# Side-chain replacements in a minibinder for integration host factor subunit alpha

The target was integration host factor subunit alpha from Pseudoalteromonas.

Target sequence: MAISKTELADHVADAMKISKTDARGCVNAVIDAFCDALQAGQDVRVQGFGTLKVVQRNARLGRNPSTKEPVPIDACNTVQFKVSQRLKELLPNVK

Starting binder sequence: MSIEELIKALADLIDELIEKLDKKGKKNSKDDEKAITKVIVLEFILLGTKFMYKRAKKKKDKKAIKKIKKILKNAIEKAKEELKKLDS

Predicted structure:
């Protein structure tokens, strides 16, 4: 089950000893800043957490899953996340 | 203090926290895990307040300026508390 934005803000409020309203404002601003930076083609690096990278997927020929006919797929950008080594070491070893 | 000065103060404190955590080495203790998490949250707050400030300054939004200062002052206080724990 995924954590919601509201639950994330509650965690920030507790960790930082700030009001839930202030924490919610900060969380929203961070998300806005990520979106703005990524839309400008800039990577977002947060030390201890990881890096959001804008990567380009080239134009290619896809396939209609129903008809199996070729369908052009335009080049598009996407975002990849590269986790920091320190956070990776904290992740549970479930395999 | 101006927002610019508060931003610099918080950034300097975060850098000091990271430096001290790196000097303690890598231990998988609960205290080290909590300290790393708090540093990450402080980095996000710094990023968020920088963005809020950029927009508030452009719009000349005095209410947003006051809120950003409050958030930054609280984050600076928290960062100082964490530095004291690492020094003790």
């Amino acid at each position: 089950m995924a954590i919601s934005k509201t639950e994330l803000a509650d965690h920030v409020a507790d960790a930082m000893k700030i009001s839930k309203t202030d924490a919610r404002g900060c969380v929203n601003a961070v998300i806005d800043a990520f979106c703005d930076a990524l839309q400008a083609g800039q990577d977002v690096r947060v030390q201890g957490f990881g890096t959001l990278k804008v990567v380009q997927r080239n134009a290619r020929l896809g396939r209609n899953p129903s008809t199996k006919e070729p369908v052009p797929i335009d080049a598009c950008n996407t975002v990849q996340f590269k986790v920091s080594q320190r956070l990776k070491e904290l992740l549970p070893n479930v395999k | 203090m101006s927002i610019e000065e508060l931003i610099k103060a918080l950034a300097d404190l975060i850098d000091e926290l990271i430096e001290k955590l790196d000097k303690k080495g890598k231990k998988n203790s609960k205290d080290d895990e909590k300290a790393i998490t708090k540093v990450i949250v402080l980095e996000f707050i710094l990023l968020g307040t920088k963005f809020m400030y950029k927009r508030a300054k452009k719009k000349k939004d005095k209410k947003a300026i006051k809120k950003i200062k409050k958030i930054l002052k609280n984050a600076i206080e928290k960062a100082k508390e964490e530095l004291k724990k690492l020094d003790s």

Every structure and binding effect described here was computed, and none was measured.

## I45V/K67R

The first variant changed two binder residues. I45, on helix 2, lay against the target's M16 and C26, while K67, on helix 3, formed a salt bridge with the target's D22.

The pair was expected to enhance affinity and became the template, the design on which further replacements were made. V45 and R67 kept their predecessors' partners. Elsewhere, binder I36, E43 and R55 gained contacts with target L90, Q47 and D32, respectively, and binder K78 lost a backbone hydrogen bond to target A15. The smaller valine may have let helix 2 settle closer, though arginine could equally have been responsible.

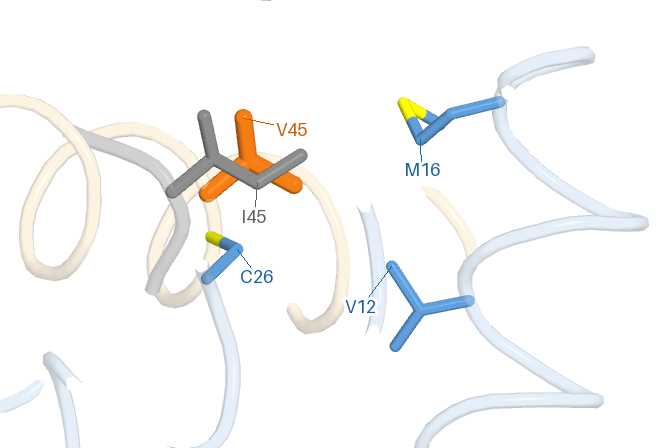
I45V beside target V12, M16 and C26, with the old side chain in gray, the new one in orange and target residues in blue. Throughout, dashed lines are the polar contacts of just the one model drawn; the text follows the consensus of the predictions, so the two can differ.

## F44L

F44, on binder helix 2, rested among the target's F34, V46 and F49. Leucine offered a smaller hydrophobic side chain without the ring.

The variant scored about level with the template and was not kept. L44 touched target V30 and V46 but neither phenylalanine, and binder K26 gained a salt bridge to target E89. This greasy patch apparently accepted an aliphatic residue as well as an aromatic one.

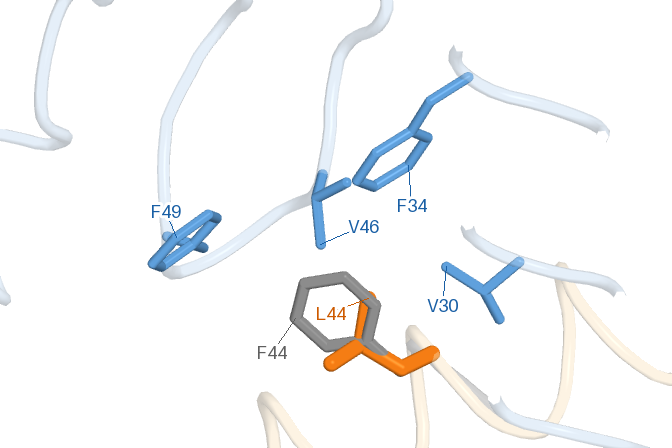
F44L with target V30, F34, V46 and F49.

## V45T/L47F

Both replacements fell on binder helix 2, where V45 touched target M16 and C26 and L47 touched target F34.

The variant scored far below the template. Its placement on the target was too uncertain to read contacts from. Threonine is shaped like valine but may have put a hydroxyl in nonpolar surroundings, while phenylalanine may have crowded target F34. Either could have caused the drop.

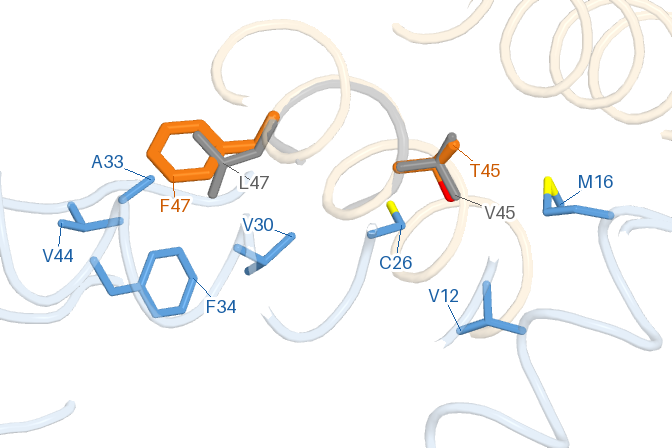
V45T/L47F with nearby target residues including M16, C26 and F34.

## F51K

The ring of F51, on binder helix 2, lay across the target's A29, D32, A33 and D36, a helical surface of alanines and aspartates.

Lysine here was predicted to stabilize the complex, and it joined the template. K51 still leaned on target A29, D32 and A33 and now made a salt bridge with D36. It probably suited both halves of this surface, covering the alanines with its hydrocarbon stem and meeting the negative charge with its tip.

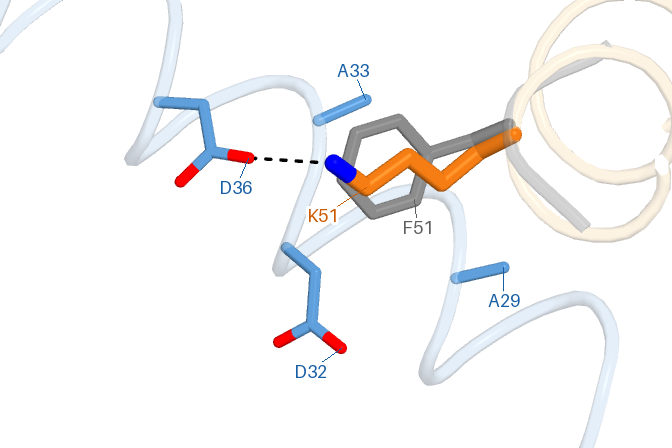
F51K with target A29, D32, A33 and D36.

## E33M/K70R

On binder helix 2, E33 touched the target's L90. K70, on helix 3, had no lasting target contact in this template.

Predicted affinity hardly moved, so the template stayed as it was. M33 reached target L87 as well as L90, and R70 formed a salt bridge with target D22. Both looked chemically sensible, but the extra contacts brought no clear benefit together.

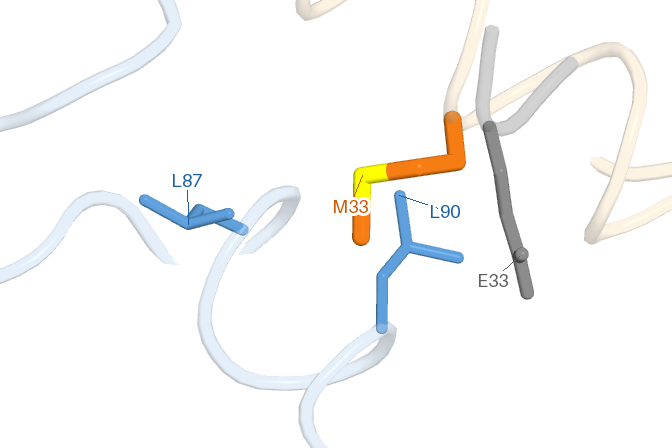
E33M with target L87 and L90.

## K26L/T37R

K26, in the loop after binder helix 1, lay against the target's E89 and formed a salt bridge with it. T37, on helix 2, made no consistent contact with the target.

In silico, the variant performed much like the template and was set aside. Neither L26 nor R37 found a steady partner. The lost salt bridge had come and gone in earlier models, and it was probably worth little, as is common for charge pairs exposed to water.

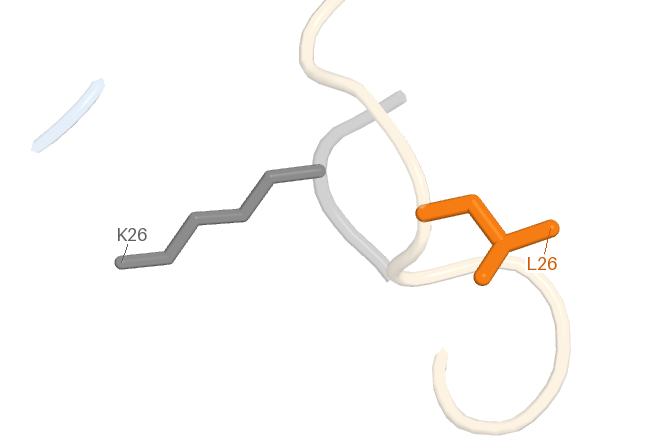
K26L, with the old binder laid onto the new pose and no target residue close enough to draw.

## L21I

L21, on binder helix 1, made a hydrogen bond to the target's R86 through its backbone.

Isoleucine left the modelled interaction essentially unchanged and was not adopted. I21 kept the hydrogen bond and also rested against target R86. A backbone bond does not directly involve the side chain, which may explain why a similar residue served equally well.

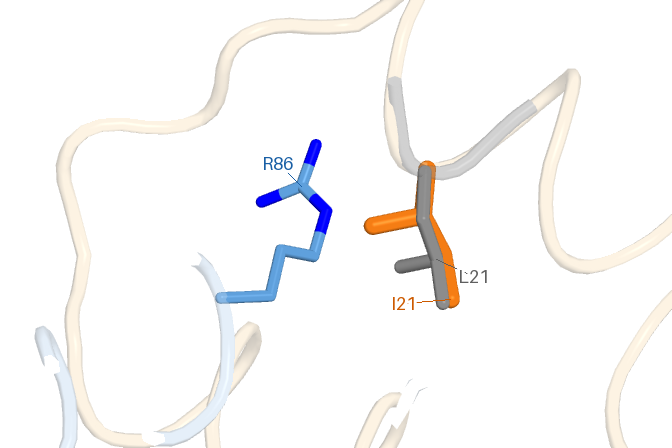
L21I with target R86.

## E43K/M52E

This variant reversed one charge on binder helix 2 and introduced another. E43 had touched the target's V46, and M52 had covered its C26 and A29.

The pair was predicted to destabilize the complex severely, and no reliable binding arrangement emerged. E52 would have put a carboxylate on a nonpolar patch, not far from target D32, which seems a plausible cost. The reversal at binder position 43 could also have contributed.

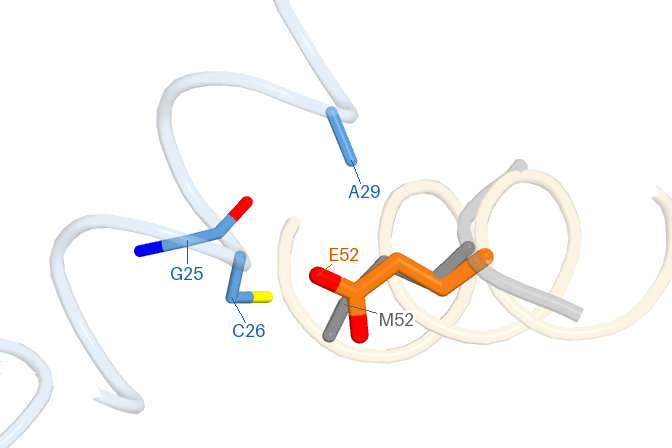
M52E with target G25, C26 and A29.

## E43W/V45W

Two tryptophans went into binder helix 2, replacing E43 beside target V46 and V45 beside target M16 and C26.

This variant underperformed the template in silico by a wide margin, and its position on the target was left unresolved. The space that held valine may have been too tight for an indole ring, although the effects of the two tryptophans could not be separated.

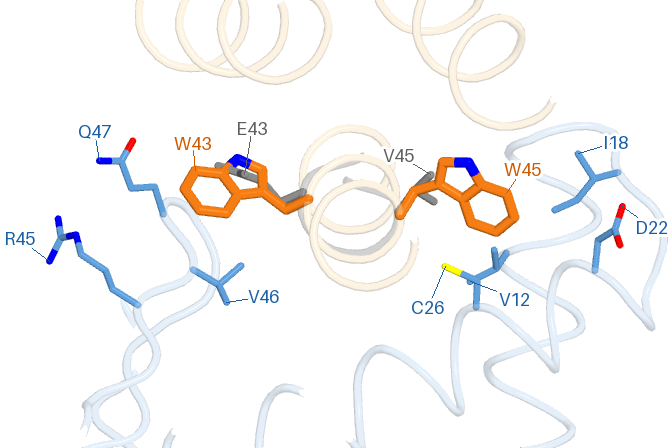
E43W/V45W with target residues including V12, C26, V46 and Q47.

## I18K/I71P

The binder's I18, on helix 1, touched target Q47. Its I71, on helix 3, sat against the target's own I18 and D22.

The modelled interaction became much weaker, with no trustworthy pose to inspect. Proline lacks the backbone hydrogen that a helix needs, so it may have bent or broken helix 3. Lysine at binder position 18 also put a charge in place of a hydrophobic residue, another possible cause.

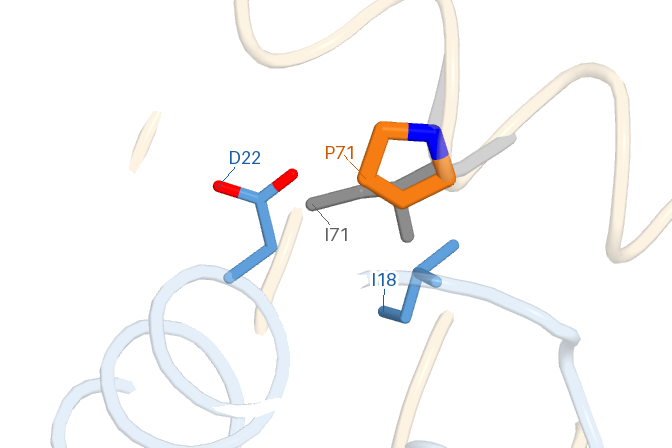
I71P with target I18 and D22.

## L21A/I71L

Here the binder's L21, whose backbone bonded to target R86, was shortened to alanine. I71, next to target I18 and D22, became its isomer leucine.

Together they were expected to reduce affinity, and the template was retained. Both new residues kept the old contacts. Along helix 3, however, binder N74 lost a hydrogen bond to the backbone of target K17, and binder K78 lost touch with that same residue. Leucine's different branching may have nudged the helix, or alanine may have loosened the binder's own packing.

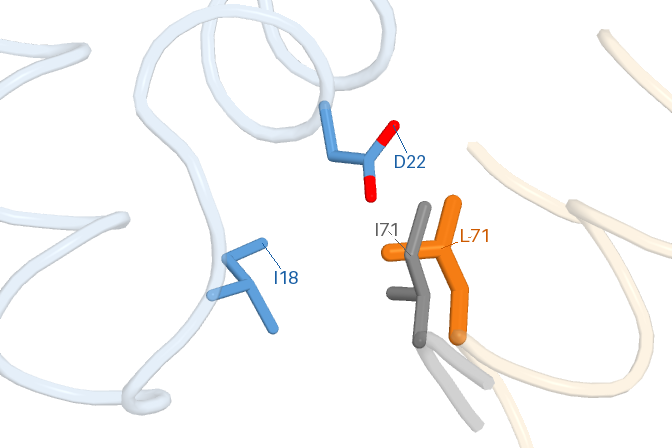
I71L with target I18 and D22.

## K38I/V41I

On binder helix 2, K38 had no stable target partner, and V41 touched the target's M16. Both became isoleucine.

The variant scored above the template and took its place. I41 reached target V12 and A15 in addition to M16, while I38 only grazed A15. Binder K78 lost its contact with target K17. Fuller coverage of the hydrophobic patch by I41 was a likely explanation, but neither replacement was tested alone.

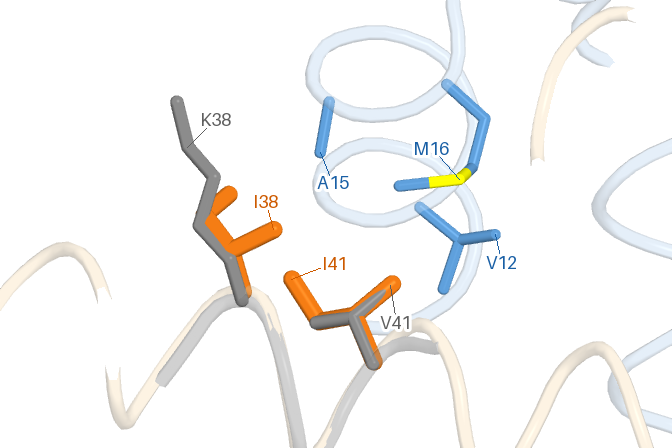
K38I/V41I with target V12, A15 and M16.

## L42A

L42, also on binder helix 2, was another neighbor of the target's M16. Alanine cut it back to a methyl group.

The predicted stability of the complex stayed about the same, and leucine remained in the template. A42 only brushed target M16, and binder V45 lost contact with that residue too. With binder I41 also covering the methionine, the leucine's bulk may have been dispensable.

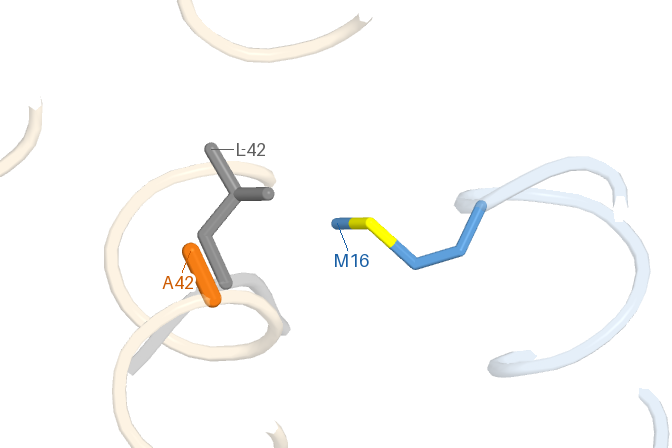
L42A with target M16.

## K70R/K78Q

Two lysines on binder helix 3 were replaced. K70 had no persistent target contact, and K78 lay against target M16.

The modelled interaction got stronger, and both replacements were carried forward. R70 formed a salt bridge with target D22, and Q78 touched target M16 and K17. Binder R67 gained a hydrogen bond to the backbone of target T21, while binder N74 lost its bond to the backbone of K17.

A neutral glutamine may have sat more comfortably than lysine beside the target's positive K17. K70R had brought no clear gain alongside E33M, which hinted at a role for Q78, but that comparison involved a different template and partner.

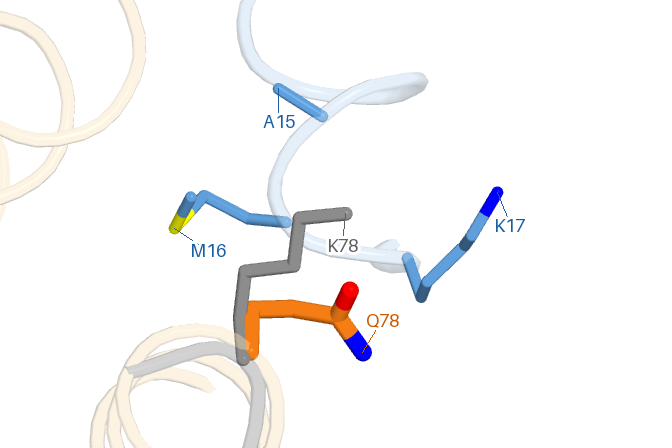
K78Q with target A15, M16 and K17.

## E43D/V45S

Two side chains on binder helix 2 were shortened: E43, which now touched target V46 and Q47, and V45, which touched target M16 and C26.

A large reduction in affinity was predicted, and the pair was dropped. D43 no longer reached target Q47, and S45 no longer reached C26. Binder L42 also lost target M16, although binder N74 regained its bond to the backbone of target K17. A small, polar serine may have left the hydrophobic site poorly filled, while aspartate's shorter reach and weaker helix preference could also have mattered.

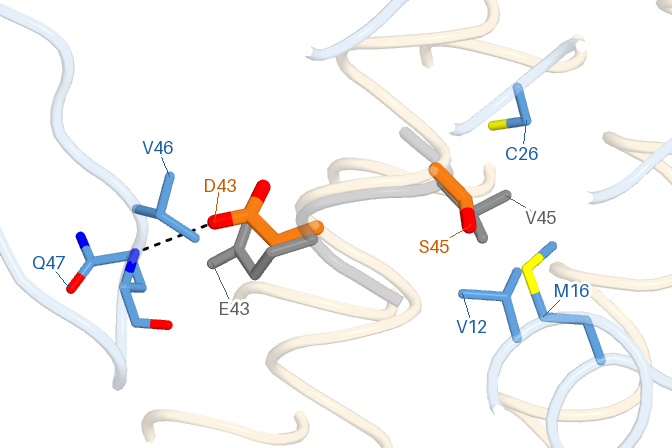
E43D/V45S with target V12, M16, C26, V46 and Q47.

## N74S

N74, on binder helix 3, lay against I18 in a loop of the target.

With serine there, the design scored close to the template, which was left unchanged. S74 gave up that contact and made hydrogen bonds to the backbone of target M16 and K17. One small polar residue seemed to serve about as well as the other.

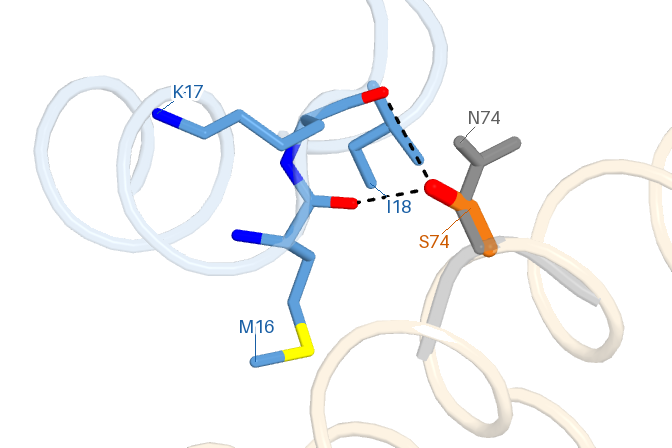
N74S with target M16, K17 and I18.

## K24M/K84E

Neither K24, on binder helix 1, nor K84, on helix 3, had a regular contact with the target.

Replacing them was expected to leave affinity much as it was, and they were not changed in the template. M24 and E84 also stayed clear of the target, which probably explained the lack of effect.

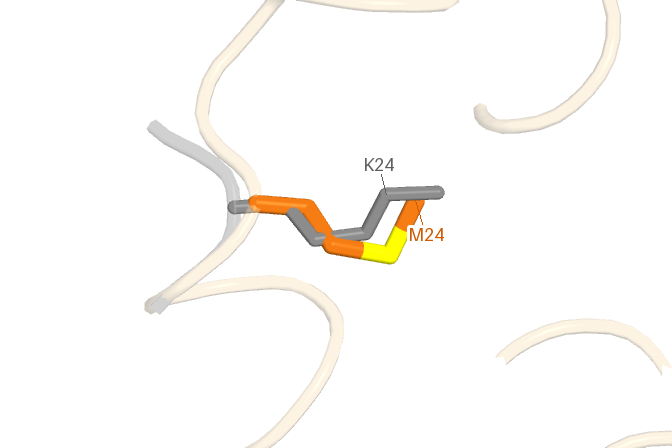
K24M, with no target residue near enough to be drawn.

## The final design

The best design overall was the K70R/K78Q variant, which also carried I45V, K67R, F51K, K38I and V41I. It far outperformed the starting binder in silico, and its interface was predicted with confidence.

Final binder sequence: MSIEELIKALADLIDELIEKLDKKGKKNSKDDEKAITIVIILEFVLLGTKKMYKRAKKKKDKKAIKRIKRILKNAIEQAKEELKKLDS

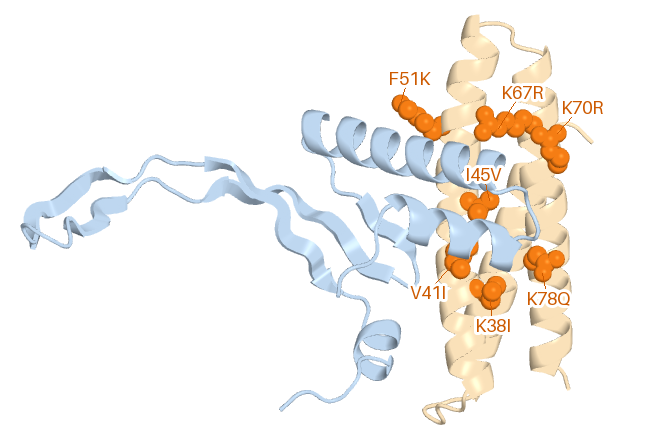
The whole final complex, with the target in pale blue, the binder in pale orange and side chains that differ from the start as orange spheres.

## What this target wants from a binder

The predictions favored a hydrophobic face on binder helix 2. I41 and V45 covered the target's patch of V12, A15, M16 and C26, while I40, F44, L47 and M52 extended over F49, V30, F34 and A29. Position 45 did best with a compact nonpolar residue, whereas position 44 accepted phenylalanine or leucine, and position 42 could shrink to alanine.

Around that face, the models favored long, positive side chains opposite the target's aspartates: binder K51 at D36, R55 at D32, and R67 and R70 at D22. Of these, only K51 was shown to improve the prediction by itself. Helix 3 also met the target's M16 to I18 stretch, where the best design had isoleucine at binder position 71 and uncharged polar residues at 74 and 78.

The predictions argued against polar or very bulky residues at binder position 45, an acid at 52, proline within helix 3, and replacing E43. Each was tried only alongside another replacement, so these cautions remain tentative, as do those against I18K, L47F and L21A/I71L. Changing binder residues that stayed clear of the target, such as 24, 37 and 84, offered little predicted gain.